Q: Which surface of the target does this antibody Fv cover?

A: The target is the bacterial FAD assembly factor SdhE. The Fv covers one helix, the acidic loop that follows it and a basic patch on another helix. All structures and binding effects discussed here are inferred by computation, not observed.

Q: The target sequence is MTTEAELNRLKWQCRRGMLELDLFLQNFLEGSYNKLPQKDQGLFAELLSNTDQDLYAWLTGQEEPSNEAFKRMVKLIRQQPKTIF

The starting Fv is VH: EVQLQESGPSLVKPSQTLSLTCSVTGDSVTFFQWSWIRKFPGNKLEYMGYINFDGSTFYHPSLKSRISITRDTSKNQYYLQLNSVTTEDTATYYCARGLGKYWGQGTSVTVSS VL: DIVLTQSPATLSVTPGDSVSLSCRASQSVDDKLHWYQQKSHESPRLLIKYATRLLSGIPSRFSGSGSGTDFTLSINSVETEDFGMYFCQQVYNKSRTFGGGTKLEIK

Co-folded model of the target and the binder:
């Protein structure tokens, strides 16, 4: 289970300073993260260690990660309903 | 393995609509951004536009009045339509995934009477 | 509109020479510039993304540098397989404009 300190760190890490990227990450953190299995919560946290360039390209559909687990996580993030905001 | 293949007519008459198909294997057209690019005689490349995983599109401003990019998710294909073509639209047309790691082989289209 | 100007238009070299190809943008594109190689009768091949990041499988003799408006693709010790066209592309905005290309040819 994610601690309050861990959640606050994730919130900070989801603020990349790019509007579209921030919307993807923040929507997912607020709408879906808590519902994930603990293994996938860890995977999301690990995904955030990637560069803004890579995250932007992956989440906007321009590229995909070479890591298979990240491919799955990117799909989950993209599927977050836009209407949550 | 991701593969893209363009298909369509090699000859189109002026004022007609150019219609091309990109057939995708190894990926779903509902997951990535899918682009059309063309190469003119003289080795000039033009980015034409894309259809994204959510069905949203972007068209280069110079083509916006004439271009349409669509998809058929059941056939795993996406399409280019370019209306009112002229001889200046003679080019090799490529489909590509995203910003360009995976490209089709290209299809040559001549616009001529 | 962002215009990319590549120079020289043609570069004639002997295998083993080291070369630099220039791409200049009409406005800053930050690091949002890609480099492609295209040989005769082939599709473009992405070499470098985001000005400096070499793609997996591309020989280490290729490197990219620059940011803002001035970008350089360098080939250290050109090999016979390197001859062909080289294009830069900006990905700063959705128009994704290509440069006019540099032809690298054997002297």

How are the residues named?

A: Numbering is sequential along each chain. Binder residues carry HC or LC, for heavy or light chain, and unlabelled residues are the target's. Each variant is built on, and compared with, the incumbent, the best design so far.

Q: One variant pairs G to K at HC position 98, in CDR-H3, with Y to E at LC position 50, in CDR-L2. The glycine grazes G61 and Q62, and the tyrosine rests against Q53. What happens?

A: The pair is predicted to weaken binding greatly and is dropped. No reliable bound arrangement emerges. Lysine may not fit, or glutamate may suit this acidic surface poorly, but the effects cannot be separated.

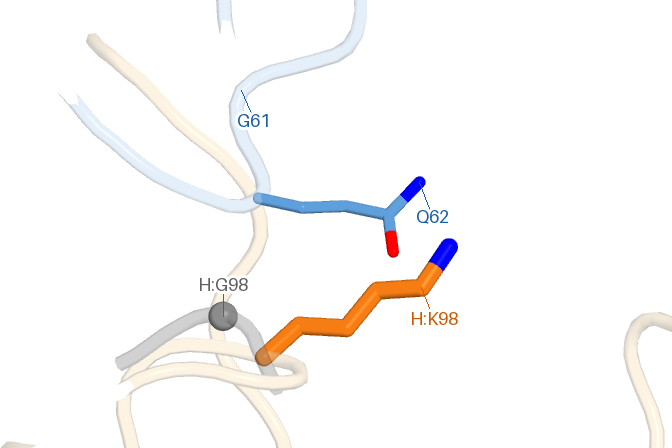
G to K at HC position 98, overlaid on the earlier design's pose near G61 and Q62, with the old side chain gray, the new one orange and target residues blue. Dashes in these pictures mark polar contacts in a single prediction; the text goes by what most predictions agree on, which may be fewer bonds.

Q: HC F31, in CDR-H1, lies against K75, and a backbone hydrogen bond links it to R78. What about F to D at position 31?

A: That is predicted to strengthen binding, giving a new incumbent. Aspartate forms a salt bridge with K75, and a polar group plausibly suits this basic patch better than a bare ring.

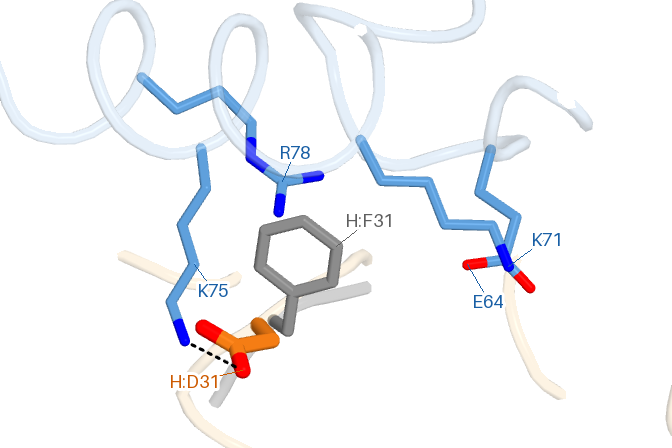
F to D at HC position 31, with E64, K71, K75 and R78.

Q: And D to Y at HC position 31, replacing that partner of K75?

A: Predicted binding is about the same, so aspartate stays. Tyrosine lies against K75 and R78 and restores the backbone hydrogen bond to R78. A negative charge therefore seems optional here.

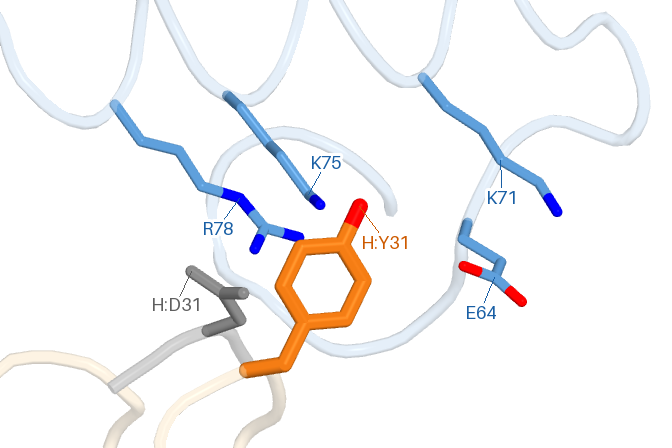
D to Y at HC position 31, with E64, K71, K75 and R78.

Q: Next door, HC F32 touches G61 and E64. What does F to L at position 32 do?

A: It is expected to make little difference and is not kept. Leucine touches the same residues, suggesting that the contact needs no aromatic ring.

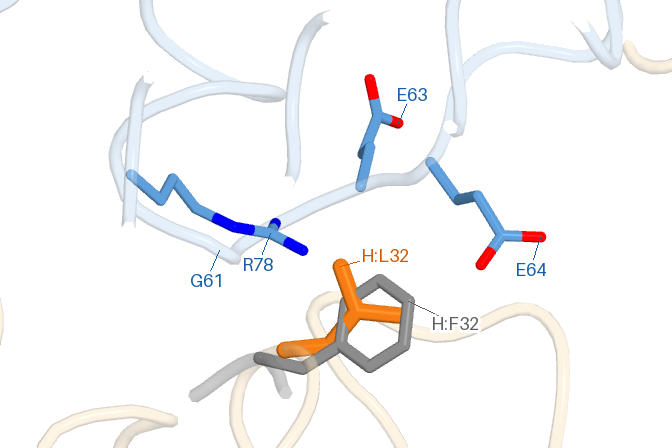
F to L at HC position 32, with G61, E63, E64 and R78.

Q: HC R97, in CDR-H3, forms a salt bridge with E64. How does R to Y at position 97 fare?

A: It is expected to hurt, so arginine remains. Tyrosine touches and hydrogen-bonds to E64, while HC F32 gains contact with E63 and R78. These apparently cannot replace a positive charge beside the acidic loop.

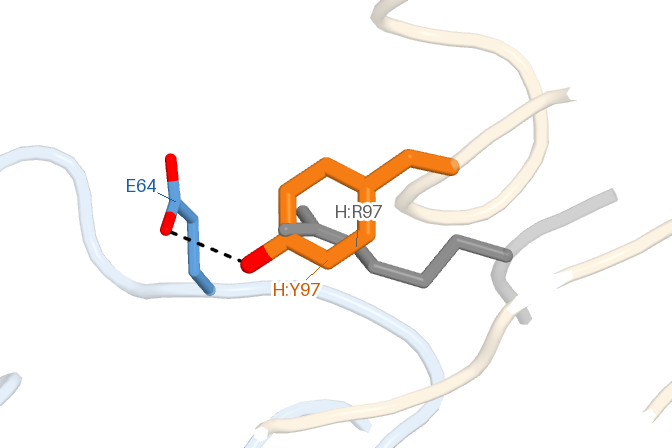
R to Y at HC position 97, with E64.

Q: What of F to Y at HC position 32, adding a hydroxyl to the ring against G61 and E64?

A: The prediction hardly moves, and phenylalanine stays. Tyrosine keeps those contacts, reaches K75 and R78, and hydrogen-bonds to E64. The new bond may merely repay the cost of displacing water.

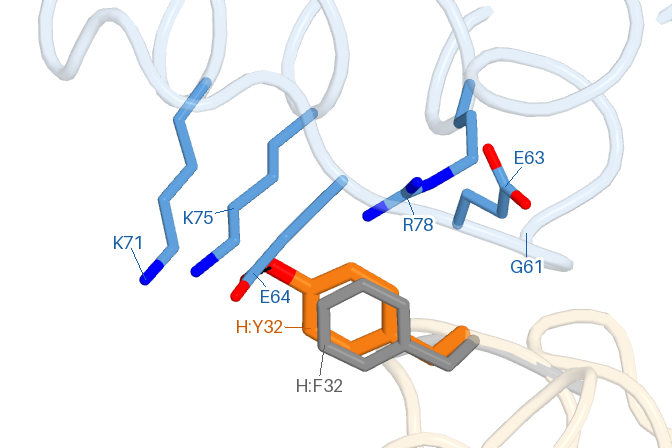
F to Y at HC position 32, with G61, E63, E64, K71, K75 and R78.

Q: HC F53, in CDR-H2, nestles against F24, T60, G61 and R78, while HC L99, in CDR-H3, touches Q62. What follows from F to Y at position 53 with L to I at position 99?

A: Together they are predicted to strengthen binding, and both enter the incumbent. Tyrosine gives up F24 but hydrogen-bonds to the L59 backbone. Isoleucine touches Q62 and E63 and makes a backbone-to-backbone hydrogen bond with Q62. Either could be responsible, perhaps by anchoring the target's main chain.

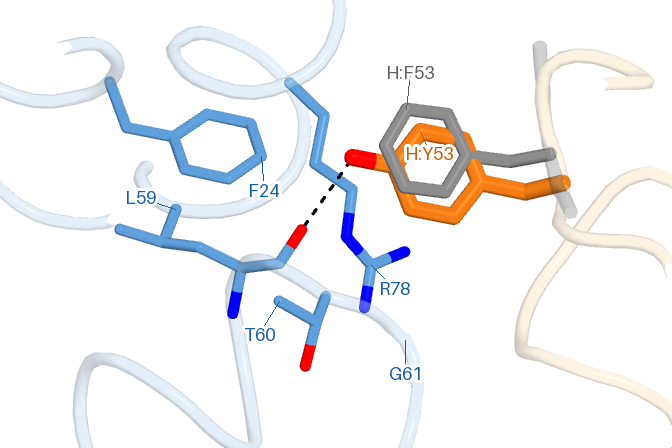
F to Y at HC position 53, with F24, L59, T60, G61 and R78.

Q: HC G98 skims G61 and Q62, and HC I99 holds Q62 and E63. Suppose G to H at position 98 accompanies I to F at position 99?

A: This is expected to hurt badly, and neither is retained. The complex cannot be modelled with confidence. Both variants that enlarge HC G98 share this result, hinting at little room there, though each carries a second mutation.

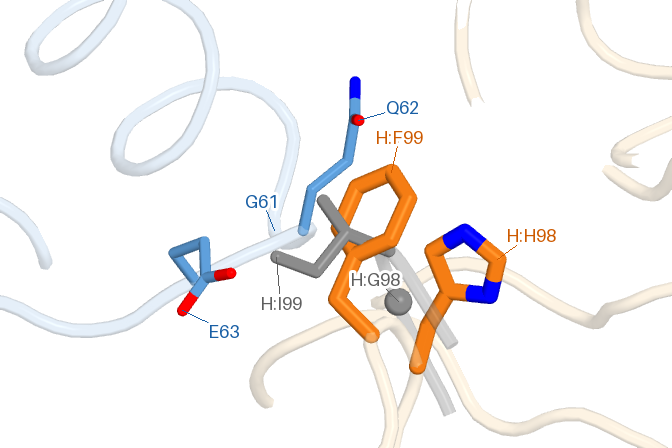
I to F at HC position 99 and G to H at HC position 98, with G61, Q62 and E63.

Q: Now I to F at HC position 99, beside Q62 and E63, comes with K to R at LC position 49, a framework site salt-bridged to E63. What is the result?

A: The combination is predicted to weaken binding and is set aside. Arginine keeps the bridge, HC R97 pairs with E64, and LC R96 hydrogen-bonds to Q62. Phenylalanine still touches Q62 and E63 but lacks the backbone bond. That loss may matter, although neither mutation is isolated.

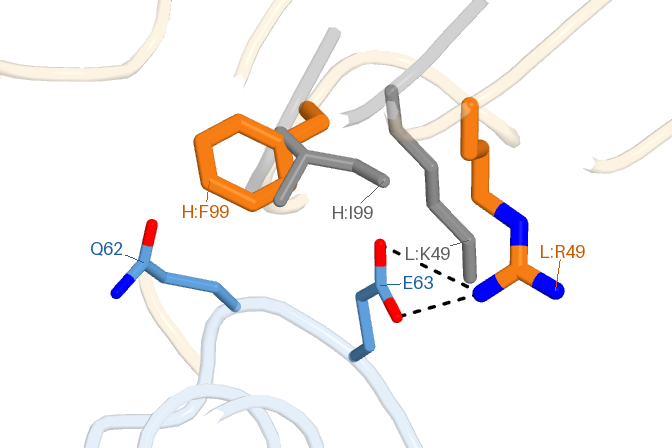
I to F at HC position 99 and K to R at LC position 49, with Q62 and E63.

Q: HC D54, in CDR-H2, has no lasting contact with the target. What about D to G at position 54?

A: It is expected to hurt, so aspartate is retained. Glycine makes no steady contact either, but HC N52 loses its hydrogen bond to the T60 backbone and HC Y53 shifts from G61 toward F24. The aspartate may help shape the loop.

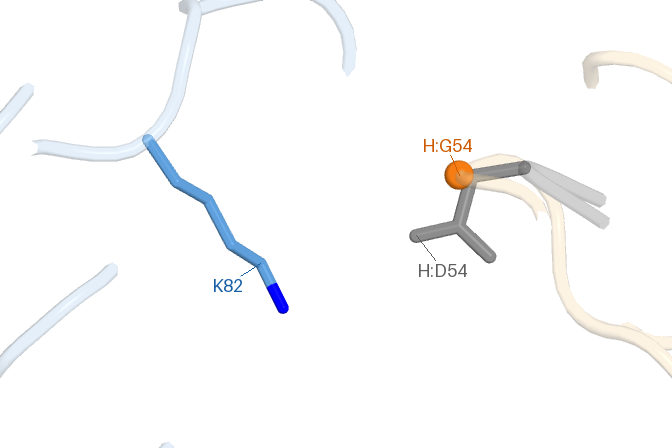
D to G at HC position 54, with K82.

Q: HC Y53 bonds to the L59 backbone and touches T60, G61 and R78. LC D31, in CDR-L1, hydrogen-bonds to Q53. How do Y to D at HC position 53 and D to T at LC position 31 fare together?

A: They are predicted to weaken binding sharply and are discarded. Threonine preserves the Q53 bond. The new aspartate salt-bridges to R78, but the ring's other contacts disappear, as does the bond from HC N52 to T60. Losing the ring is the likelier cause, though the pairing leaves doubt.

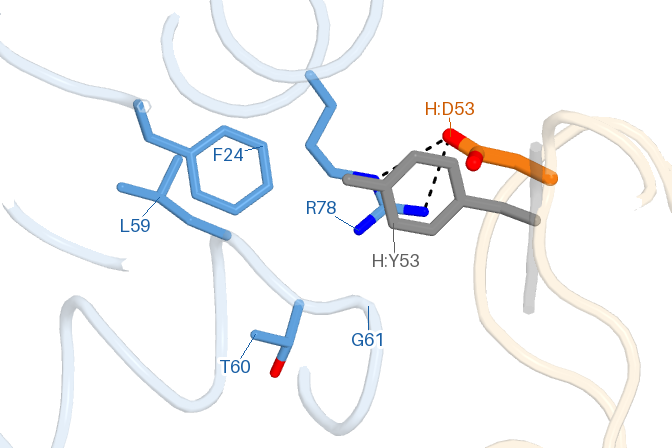
Y to D at HC position 53, with F24, L59, T60, G61 and R78.

Q: Consider F to R at HC position 32, which touches E64, plus Y to F at HC position 53, removing the hydroxyl near L59.

A: Expect that to hurt a great deal, so the incumbent stands. Arginine bridges to E64 but sits near the similarly charged R78. Phenylalanine regains F24, while the bonds to the L59 and T60 backbones vanish. Repulsion, lost hydrogen bonds or both could explain it.

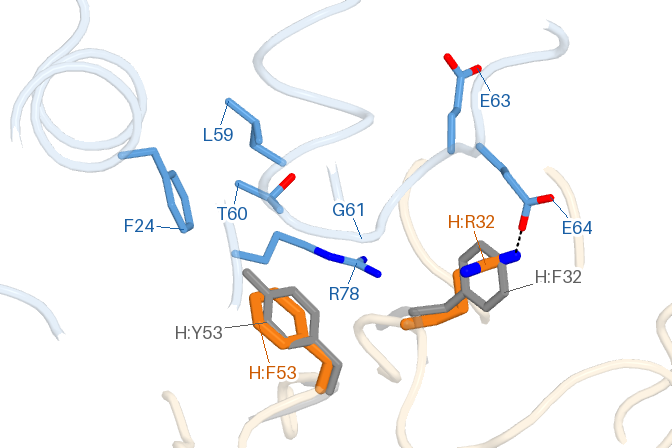
Y to F at HC position 53 and F to R at HC position 32, with F24, L59, T60, G61, E63, E64 and R78.

Q: HC N52 hydrogen-bonds to the T60 backbone, whereas LC K94, in CDR-L3, has no stable partner. What about N to H at HC position 52 with K to N at LC position 94?

A: Binding is predicted to weaken, and both are left behind. Histidine only brushes T60, whose backbone bonds to HC Q33 instead, and the new asparagine finds no steady contact. Histidine may fit awkwardly, or the lysine's charge may matter at a distance.

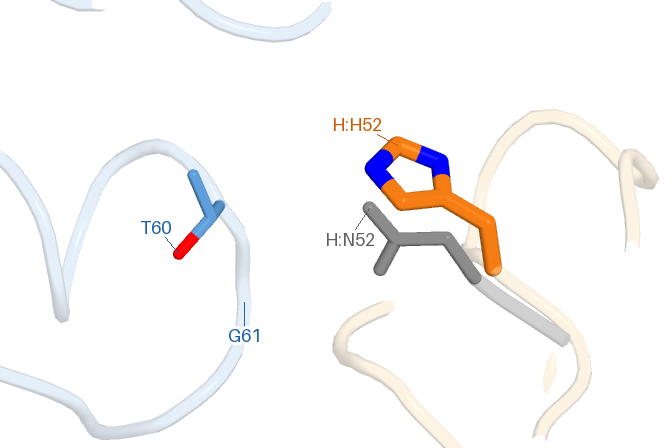
N to H at HC position 52, with T60 and G61.

Q: What does F to N at HC position 32 do, replacing the ring against E64?

A: It is expected to be roughly neutral and is not adopted. Asparagine hydrogen-bonds to R78 and HC R97 bridges to E64, but HC D27 comes near the likewise negative E64. Gains and costs may cancel at this tolerant position.

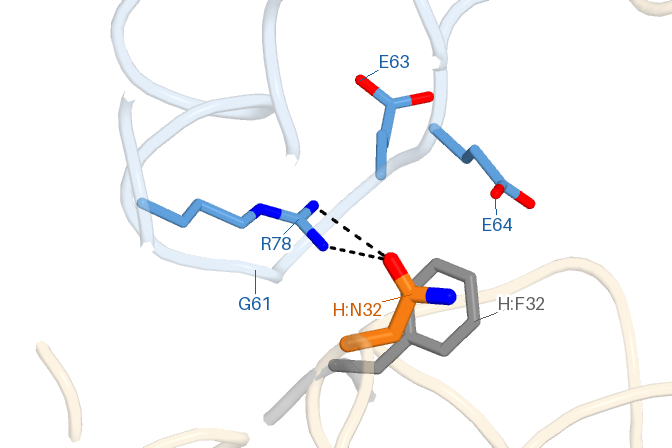
F to N at HC position 32, with G61, E63, E64 and R78.

Q: LC K32, in CDR-L1, makes no consistent target contact. And K to W at position 32?

A: This is expected to help, and it becomes the incumbent. Tryptophan settles against M18, Q53 and Y56, LC K94 gains a salt bridge with E20, and HC Q33 touches Q62. The HC D31 bridge to K75 and the LC R53 hydrogen bond to Q53 are lost. Covering methionine and tyrosine with a broad ring probably outweighs those losses.

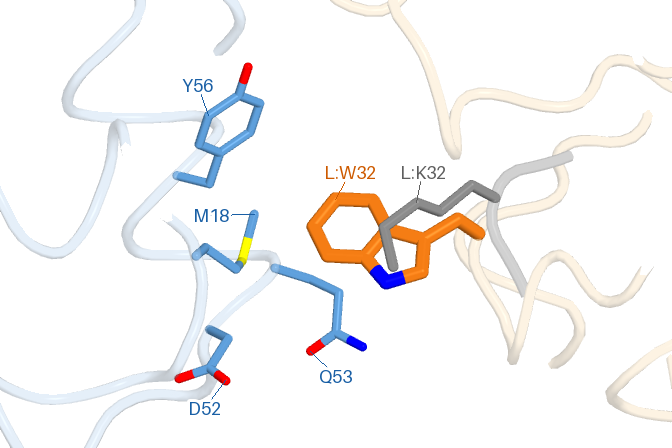
K to W at LC position 32, with M18, D52, Q53 and Y56.

Q: Take N to G at HC position 52, the partner of the T60 backbone, with Y to K at LC position 92, a CDR-L3 site without steady contact. What happens?

A: The pair is predicted to strengthen binding, and both are carried forward. Neither new residue holds a steady contact, and HC Y53 loses both its L59 bond and its contact with G61. The contacts do not explain this gain.

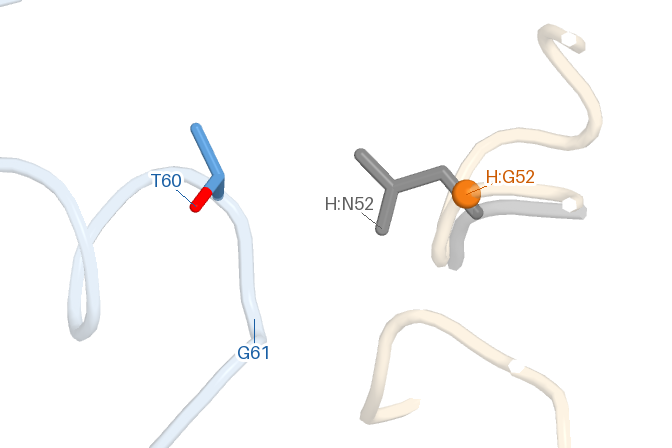
N to G at HC position 52, with T60 and G61.

Q: HC Q33, in CDR-H1, pairs its backbone with that of G61 and leans on Q62. What about Q to Y at position 33?

A: It is expected to hurt severely, so glutamine stays. The backbone bond survives, but tyrosine touches T60 instead of Q62, and LC K94 loses E20. Although HC Y53 recovers L59 and G61, the bulkier ring may shift how the Fv sits.

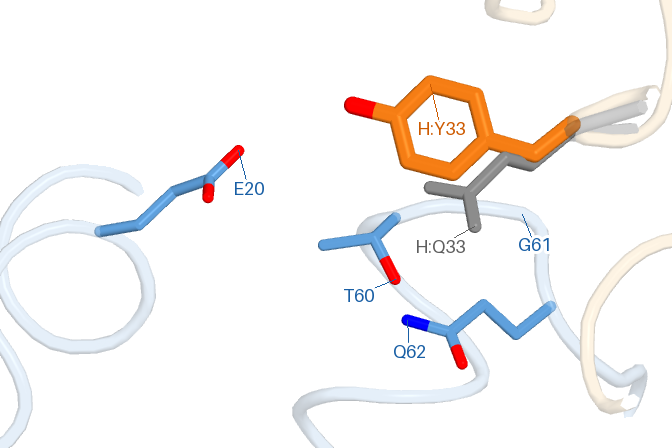
Q to Y at HC position 33, with E20, T60, G61 and Q62.

Q: HC Y53 now rests against T60 and R78. How does Y to R at position 53 compare?

A: It is predicted to weaken binding, and tyrosine is kept. Arginine touches T60, G61 and R78, but its positive charge probably repels R78. The bridge between LC K94 and E20 also disappears.

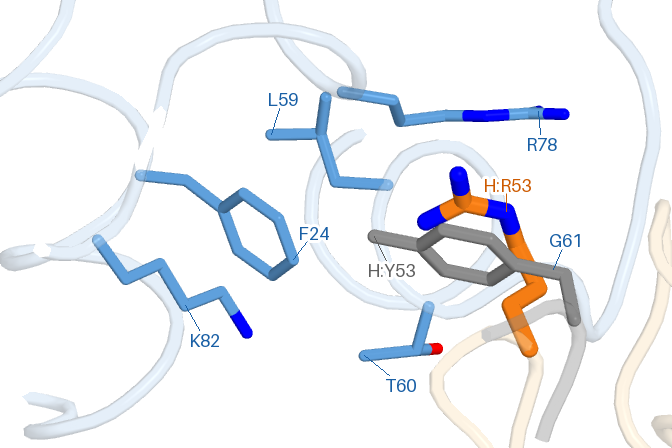
Y to R at HC position 53, with F24, L59, T60, G61, R78 and K82.

Q: Which design is best overall?

A: The one carrying HC D31, G52, Y53 and I99 with LC W32 and K92. It is predicted to bind far more strongly than the start, with a confidently modelled interface.

Its sequence is VH: EVQLQESGPSLVKPSQTLSLTCSVTGDSVTDFQWSWIRKFPGNKLEYMGYIGYDGSTFYHPSLKSRISITRDTSKNQYYLQLNSVTTEDTATYYCARGIGKYWGQGTSVTVSS VL: DIVLTQSPATLSVTPGDSVSLSCRASQSVDDWLHWYQQKSHESPRLLIKYATRLLSGIPSRFSGSGSGTDFTLSINSVETEDFGMYFCQQVKNKSRTFGGGTKLEIK

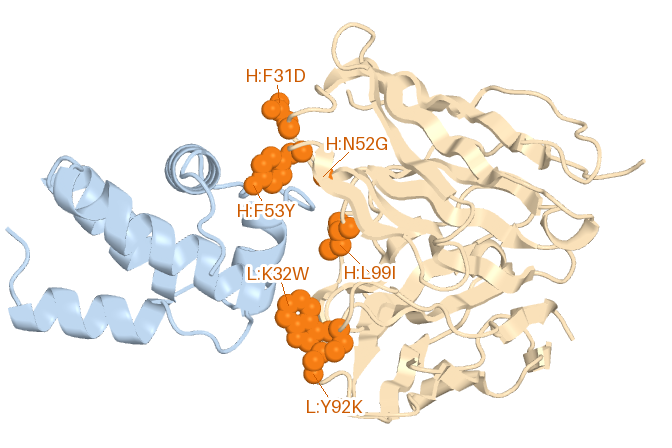
The whole final complex, with the target pale blue, the binder pale orange and side chains that differ from the start as orange spheres.

Q: What does this target want from a binder?

A: The predictions favor a large aromatic at LC position 32 over M18 and Y56, and tyrosine at HC position 53 against T60 and R78. Along the loop, they favor HC Q33 and I99 making backbone bonds with G61 and Q62. Positive residues suit the acidic side chains: HC R97 near E64, LC K49 with E63, LC R53 with D54 and LC K94 with E20. LC D31 and Y50 hold Q53.

HC position 31 does well with aspartate or tyrosine, and HC position 32 accepts varied uncharged residues. HC D54 is worth keeping despite having no steady contact. The predictions discourage tyrosine at HC positions 33 and 97 and positive charge beside R78. Less certainly, since the evidence comes from paired mutations, they also discourage enlarging HC G98 or I99 and trading the HC Y53 ring for a small acid.